# Mutating a minibinder against a 2'-5' RNA ligase

The target was the 2'-5' RNA ligase from Candidatus Taylorbacteria.

Target sequence: MKIAMKFFVGHIIEGEAGIYHEKITRTISEKFGTAPIHLKLPPHITIVPPFEWQDERQVKEALKDAASDSVGGSFNMAGFDHFSTGTIFVAVVPSLSMQNTFQIINNRFRIFNDYNMRGRNYIPHAAVARFLTGGQFSAIWDFLEDEDPVFRSEFNKVTLFGRMPGGWEILSEEMLR

Starting binder: MEVEIRRRLASNMYLALVRRRDRRGRLVEILVNAVPTRSGRVVQSQTDVMSEEDRERVAEVVREAKRRS

The two are predicted to dock like this:
């Protein structure tokens, strides 16, 4: 019997968009005392949210297979948005290829995490603050009033993360076609 | 050509549907994620399969939807 481990799949945001995301996430954490997302993970867009599985090799193989069927391409990131008052994010305007890749990966990962990606309501996003109180949300939202980021970014790679005692670690990366 | 807002994906993100016919009379339907920026620009998905007219009409409809919200 193997011990279950936590995984998630994401796209690490590089270039100008990644630099901006890291900077604004750090600034928010430092100014408002919120969870330091920037210290725990690189700038990213989650593709498959955290799930538990016993066999790391199966998860790696599934990602490799899904990536081999997937085509990369550019997409945009634009402005700030939020889910309720708990999460603030840079909005992701996906390309068709990005949407298709998300679907391909989540379909292949259904055996690991059938419940997390069923909904049509999954919206790609790049969180800059999470687990906010109403007061924190209001203060941060006001702080961001004059920010109007718009970036073109490349969706060419997907990353498998694994939960280790010291935090999330990269277990594998797969290039898209 | 018709453009309608199908739903709001987040507080400032819209899902728009473009319906038109191409020059050969074939039905074209495009689902577009759209984000209006503070400068008034509307950043849109699917731009590689949209004409300039498609993009302009989506932007117009999204701005109107935001104004009414």

Every structure and binding outcome here was computed, and none was measured.

## 1. N12->D, N33->Q and V35->A

The predicted effect of the binder mutations N12->D, N33->Q and V35->A was strongly detrimental. Originally, the backbone of loop residue N12 hydrogen-bonded to target D81, while in strand 3, N33 rested on target P94 and V35 on target A78 and V93. The variant could not be placed reliably. Charge repulsion and lost nonpolar packing were both plausible causes.

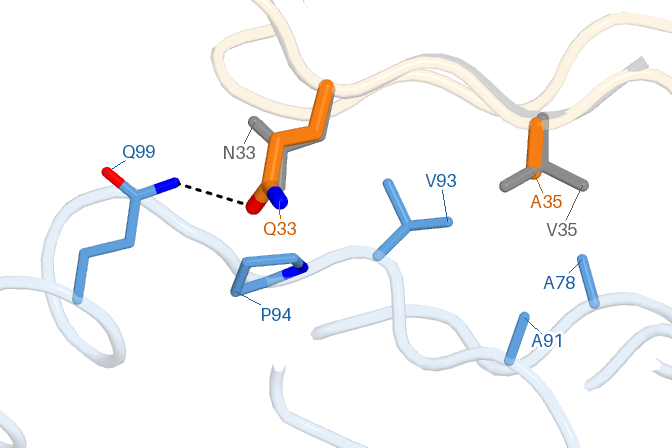
N33->Q and V35->A near target A78, V93 and P94, with old side chains gray, new ones orange and target residues blue. In every panel, a dashed line is a polar contact in that particular model; the text counts only contacts that most of the models share.

## 2. Q46->G

Consider Q46->G, which worsened predicted binding relative to the starting design. This binder loop position lost its light contact with target L96. Elsewhere, binder N33 and S45 gained hydrogen bonds, while binder S11 lost one to target H82. Glycine may have loosened the loop, but the contacts gave no clear explanation.

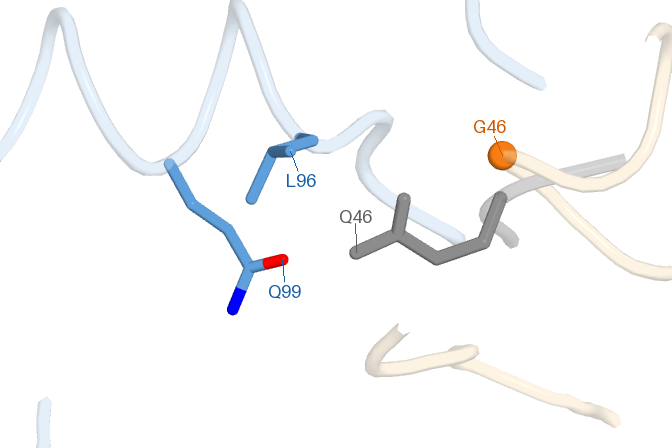
Q46->G beside target L96 and Q99.

## 3. L9->D, S11->G and M13->K

Together, L9->D, S11->G and M13->K were expected to weaken the complex. Binder L9 had leaned on target I123, S11 had hydrogen-bonded to target D81 and H82, and M13 had grazed a mostly nonpolar patch. No dependable pose emerged, perhaps because a hydroxyl disappeared and charges arrived beside hydrophobic residues.

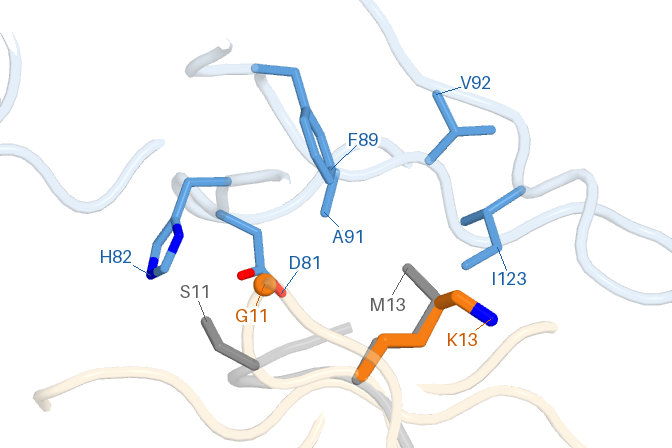
S11->G and M13->K, overlaid on the earlier pose, near target D81, H82, A91 and I123.

## 4. S39->Y, R41->Y and Q46->T

In summary, S39->Y, R41->Y and Q46->T were a large predicted setback. The original residues had brushed target D148, V150 and L96, respectively. The tyrosines may have been too bulky, though the variant's placement was too uncertain to tell.

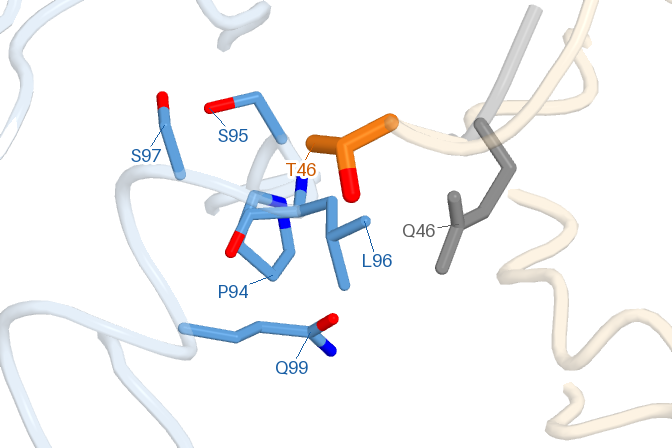
Q46->T, overlaid on the earlier pose, near target P94, L96 and Q99.

## 5. Q46->R

As for Q46->R, modelled binding suffered greatly. Glutamine had only skimmed target L96, yet with arginine the binder had no convincing pose. A charge beside leucine might have been unfavorable, but so faint a contact hardly explained the size of the loss.

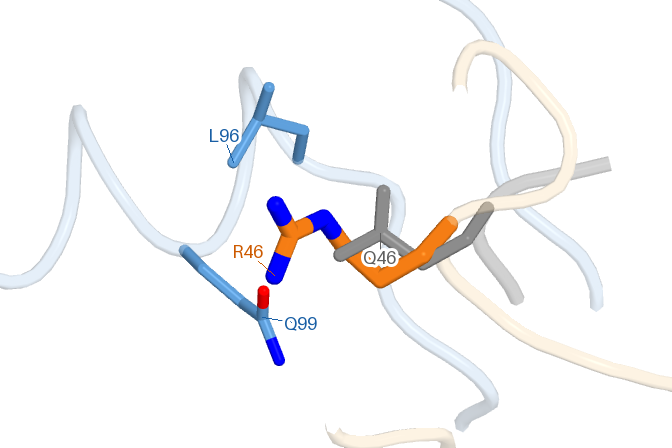
Q46->R beside target L96 and Q99.

## 6. M13->V and N33->M

Introducing M13->V and N33->M gave a steep decline in predicted binding. Binder M13, in strand 2, had lightly met target D81, A91, V92 and I123, and binder N33 had lain against target P94. The new contacts were unresolved, so either valine's shorter reach or the loss of asparagine's polar amide could have mattered.

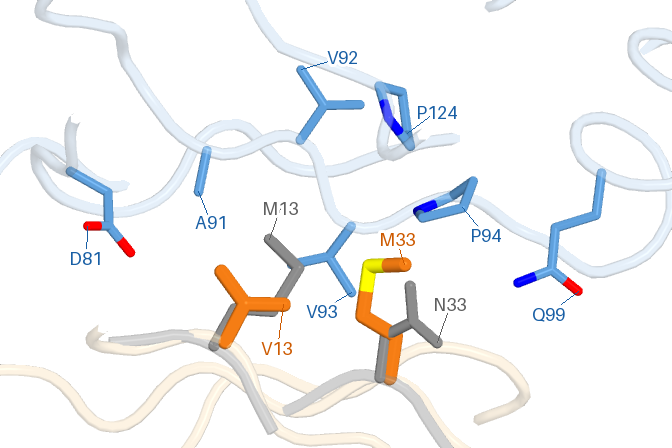
M13->V and N33->M near target D81, A91, P94 and Q99.

## 7. S39->N and R41->L

The computed effect of S39->N and R41->L on binding was severely detrimental. Light contacts with target D148 and V150 gave way to an uncertain pose. Both variants that replaced this binder pair fared badly, suggesting that the small serine, the positive arginine or both suited the area around acidic target D148.

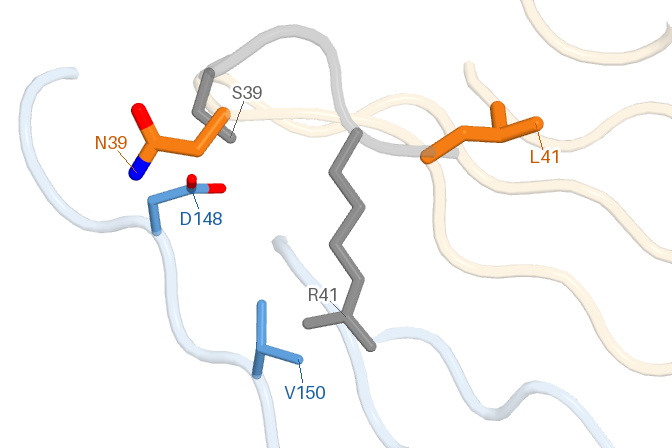
S39->N and R41->L beside target D148 and V150.

## 8. N12->D, V35->L and Q46->Y

Consider N12->D, V35->L and Q46->Y, which sharply worsened predicted binding. The old residues had met target D81, the A78 and V93 patch, and L96, respectively, but their replacements could not be located with confidence. Aspartate might have repelled target D81, or the larger side chains might have fitted poorly.

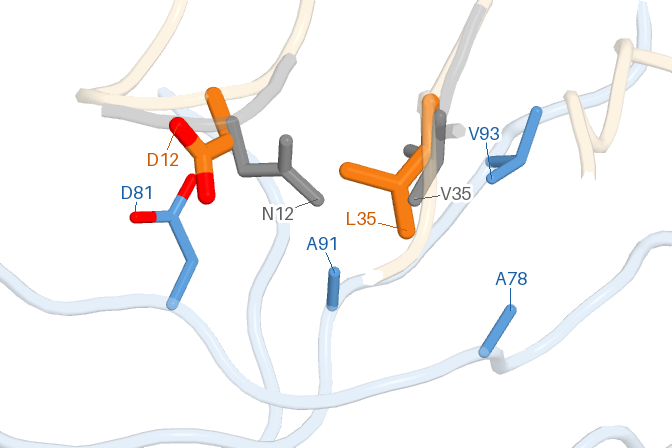
V35->L and N12->D near target A78, D81 and V93.

## 9. N33->L and V35->K

Note that N33->L and V35->K were expected to weaken the complex greatly. The original pair had covered target P94, A78 and V93, whereas the variant had no trustworthy binding geometry. Burying lysine's charge against that nonpolar surface was a likely cost, although leucine's share remained unknown.

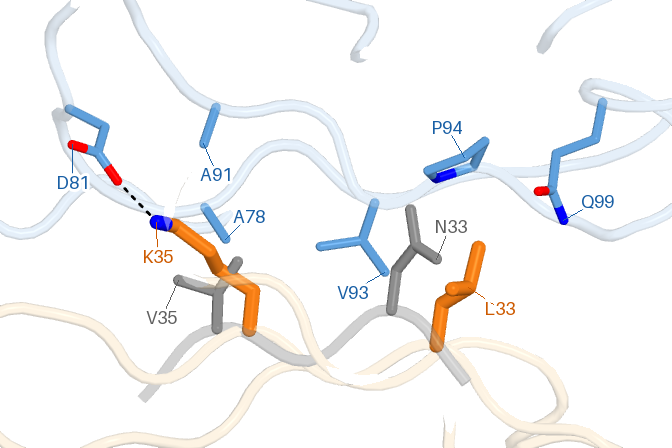
V35->K and N33->L near target A78, V93 and P94.

## 10. N12->L

The verdict on N12->L was a major predicted setback, with no reliable pose. Binder N12 had bonded to target D81 through its backbone, which leucine could also do in principle. Asparagine readily adopts turn conformations that leucine disfavors, so it may have shaped the loop for that bond.

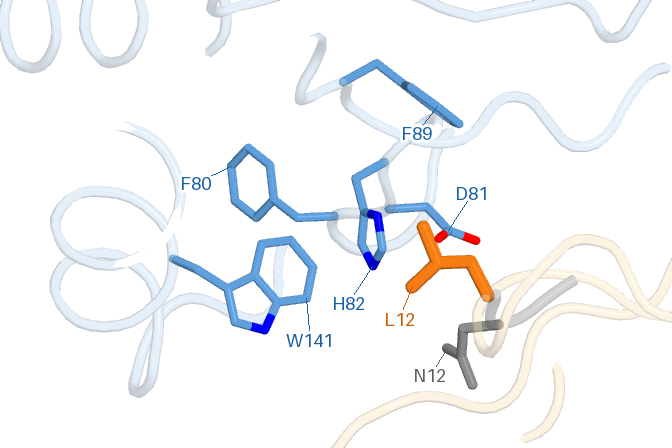
N12->L, overlaid on the earlier pose, near target F80, D81 and H82.

## 11. N33->H

On the matter of N33->H, predicted binding improved greatly, and this variant replaced the starting design as the running best. Histidine sat against target P94 as asparagine had, and binder R38 gained a hydrogen bond to the backbone of target E147. A flat, polar ring may have matched proline especially well. Glutamine, methionine and leucine lack such a ring, but had been tried here only alongside other mutations.

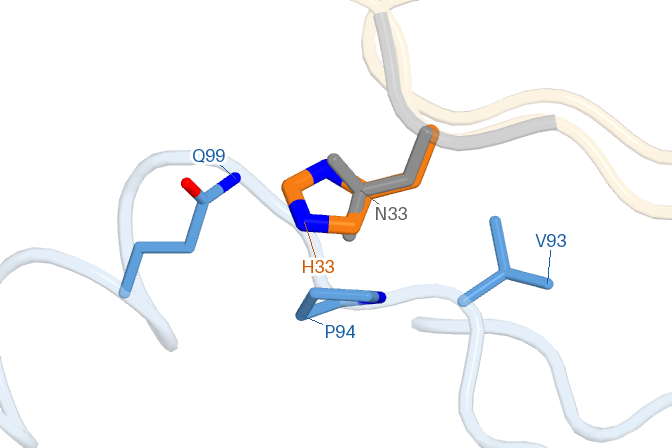
N33->H beside target V93, P94 and Q99.

## 12. H33->N and R38->L

Introducing H33->N and R38->L brought a large decline in modelled binding from the running best. Binder N33 still met target P94. Binder L38 lay against target D146 and D148 and kept the backbone bond to D148, but lacked arginine's hydrogen bonds to the backbone of target E145 and E147. Undoing the histidine could alone have explained much of the drop.

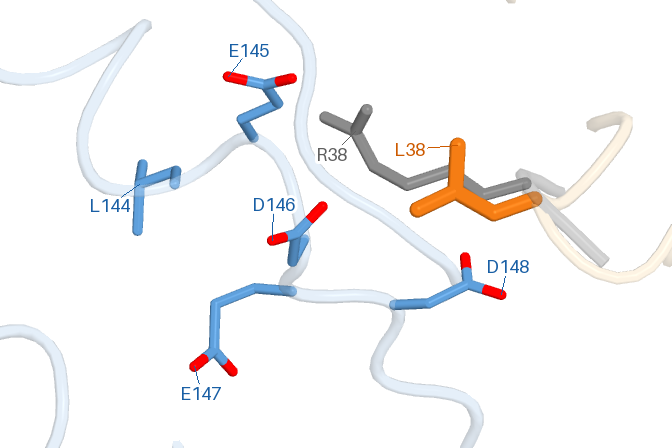
R38->L beside target residues L144 through D148.

## 13. R7->E and Q44->M

The predicted effect of R7->E and Q44->M was favorable, and both joined H33 in the running best. Binder R7 had by then no persistent target contact, whereas E7 just reached target N121. Binder M44, like the glutamine before it, grazed target N76 and V93. These small differences did not explain the gain or single out either mutation.

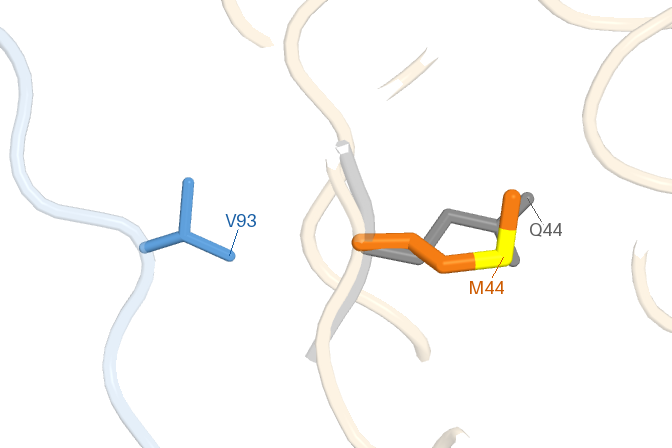
Q44->M beside target V93.

## 14. T37->L

Consider T37->L, which left predicted binding about the same and was not kept. Threonine had brushed target D148 and V150, while leucine settled against target A78 and D148. Binder R38 lost its packing against target D148, so one contact may simply have offset another.

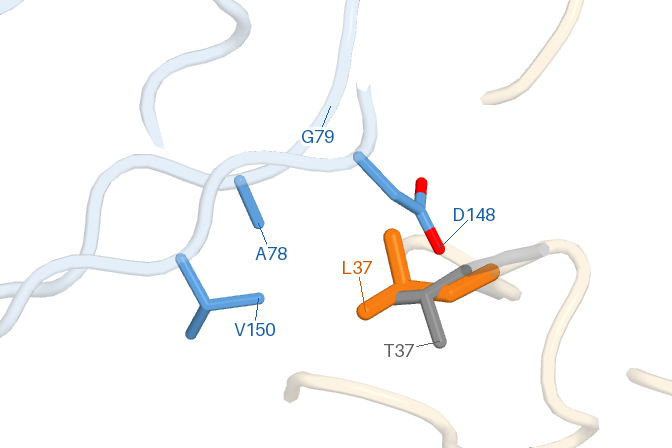
T37->L near target A78, D148 and V150.

## 15. V35->M

Note that V35->M was expected to weaken the complex substantially. Valine had covered target A78 and V93, whereas methionine lay on target A78, G79 and A91. Binder M13 and S39 gained contacts, but binder S11 lost a hydrogen bond to target D81, and binder R38 its packing on target D148. The longer side chain may have shifted an interface better suited to compact valine.

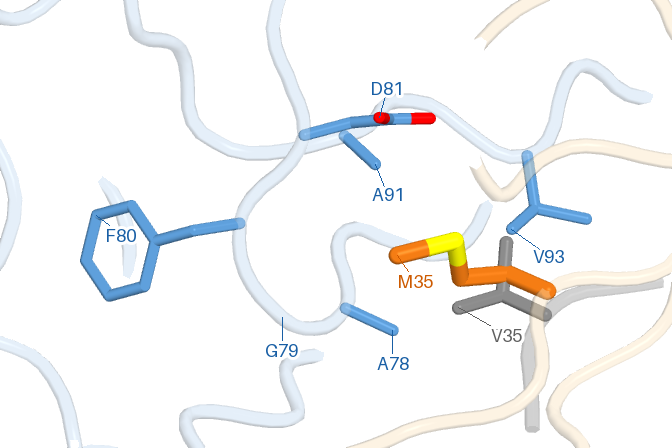
V35->M near target A78, G79, A91 and V93.

## 16. L9->Q, P36->L and T37->L

In summary, L9->Q, P36->L and T37->L were a predicted improvement, and all were carried forward. Binder Q9 engaged target I123 more fully than leucine had, L37 again met target A78 and D148, and position 36 still made no lasting contact. Binder A10 and M13 gained packing on target D81, with M13 adding a backbone hydrogen bond, while binder S11 lost a bond there and binder R38 again lost packing on target D148. Since T37->L alone had been neutral, the gain probably required at least one of the other mutations.

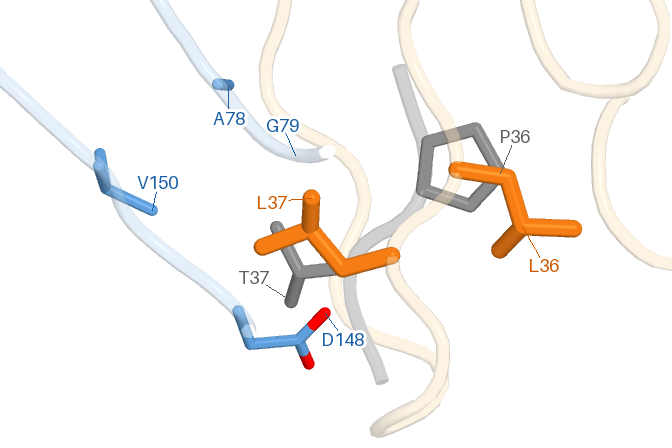
T37->L and P36->L, shown with target A78, D148 and V150.

## What the target wants from a binder

The best design carried R7->E, L9->Q, N33->H, P36->L, T37->L and Q44->M. Its interface was confidently modelled, and it was predicted to bind far better than the start.

Final binder: MEVEIRERQASNMYLALVRRRDRRGRLVEILVHAVLLRSGRVVMSQTDVMSEEDRERVAEVVREAKRRS

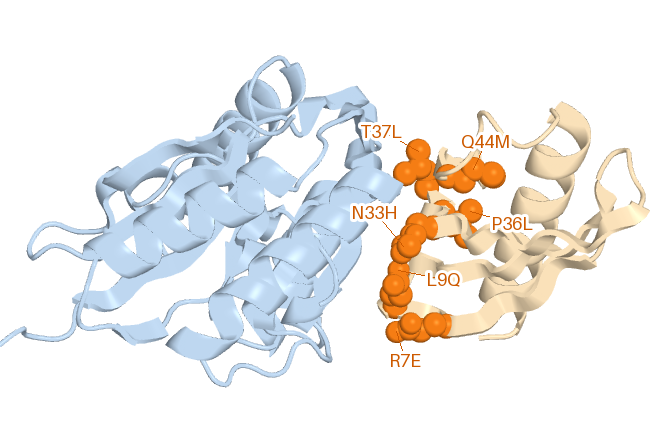
The whole final complex, with the target pale blue, the binder pale orange and side chains that differ from the start as orange spheres.

The predictions favored a compact valine at binder position 35 against target A78, A91 and V93, flanked by binder L37 and V43. Histidine at binder position 33, against target P94 and Q99, gave the clearest single gain. Polar contacts anchored either side. The backbones of binder S11, N12 and M13 bonded to target D81, while binder R38 and S39 bonded to target D148, with R38 also reaching target W141 and E145.

The predictions also favored keeping binder N12 and Q46, despite their modest side-chain contacts. Binder substitutions to avoid were leucine at 12, methionine at 35, and glycine or arginine at 46, each harmful alone. New charges at binder positions 9, 12, 13 and 35, and replacements of binder R38, S39 and R41, also looked unfavorable, though they were tested only in combinations.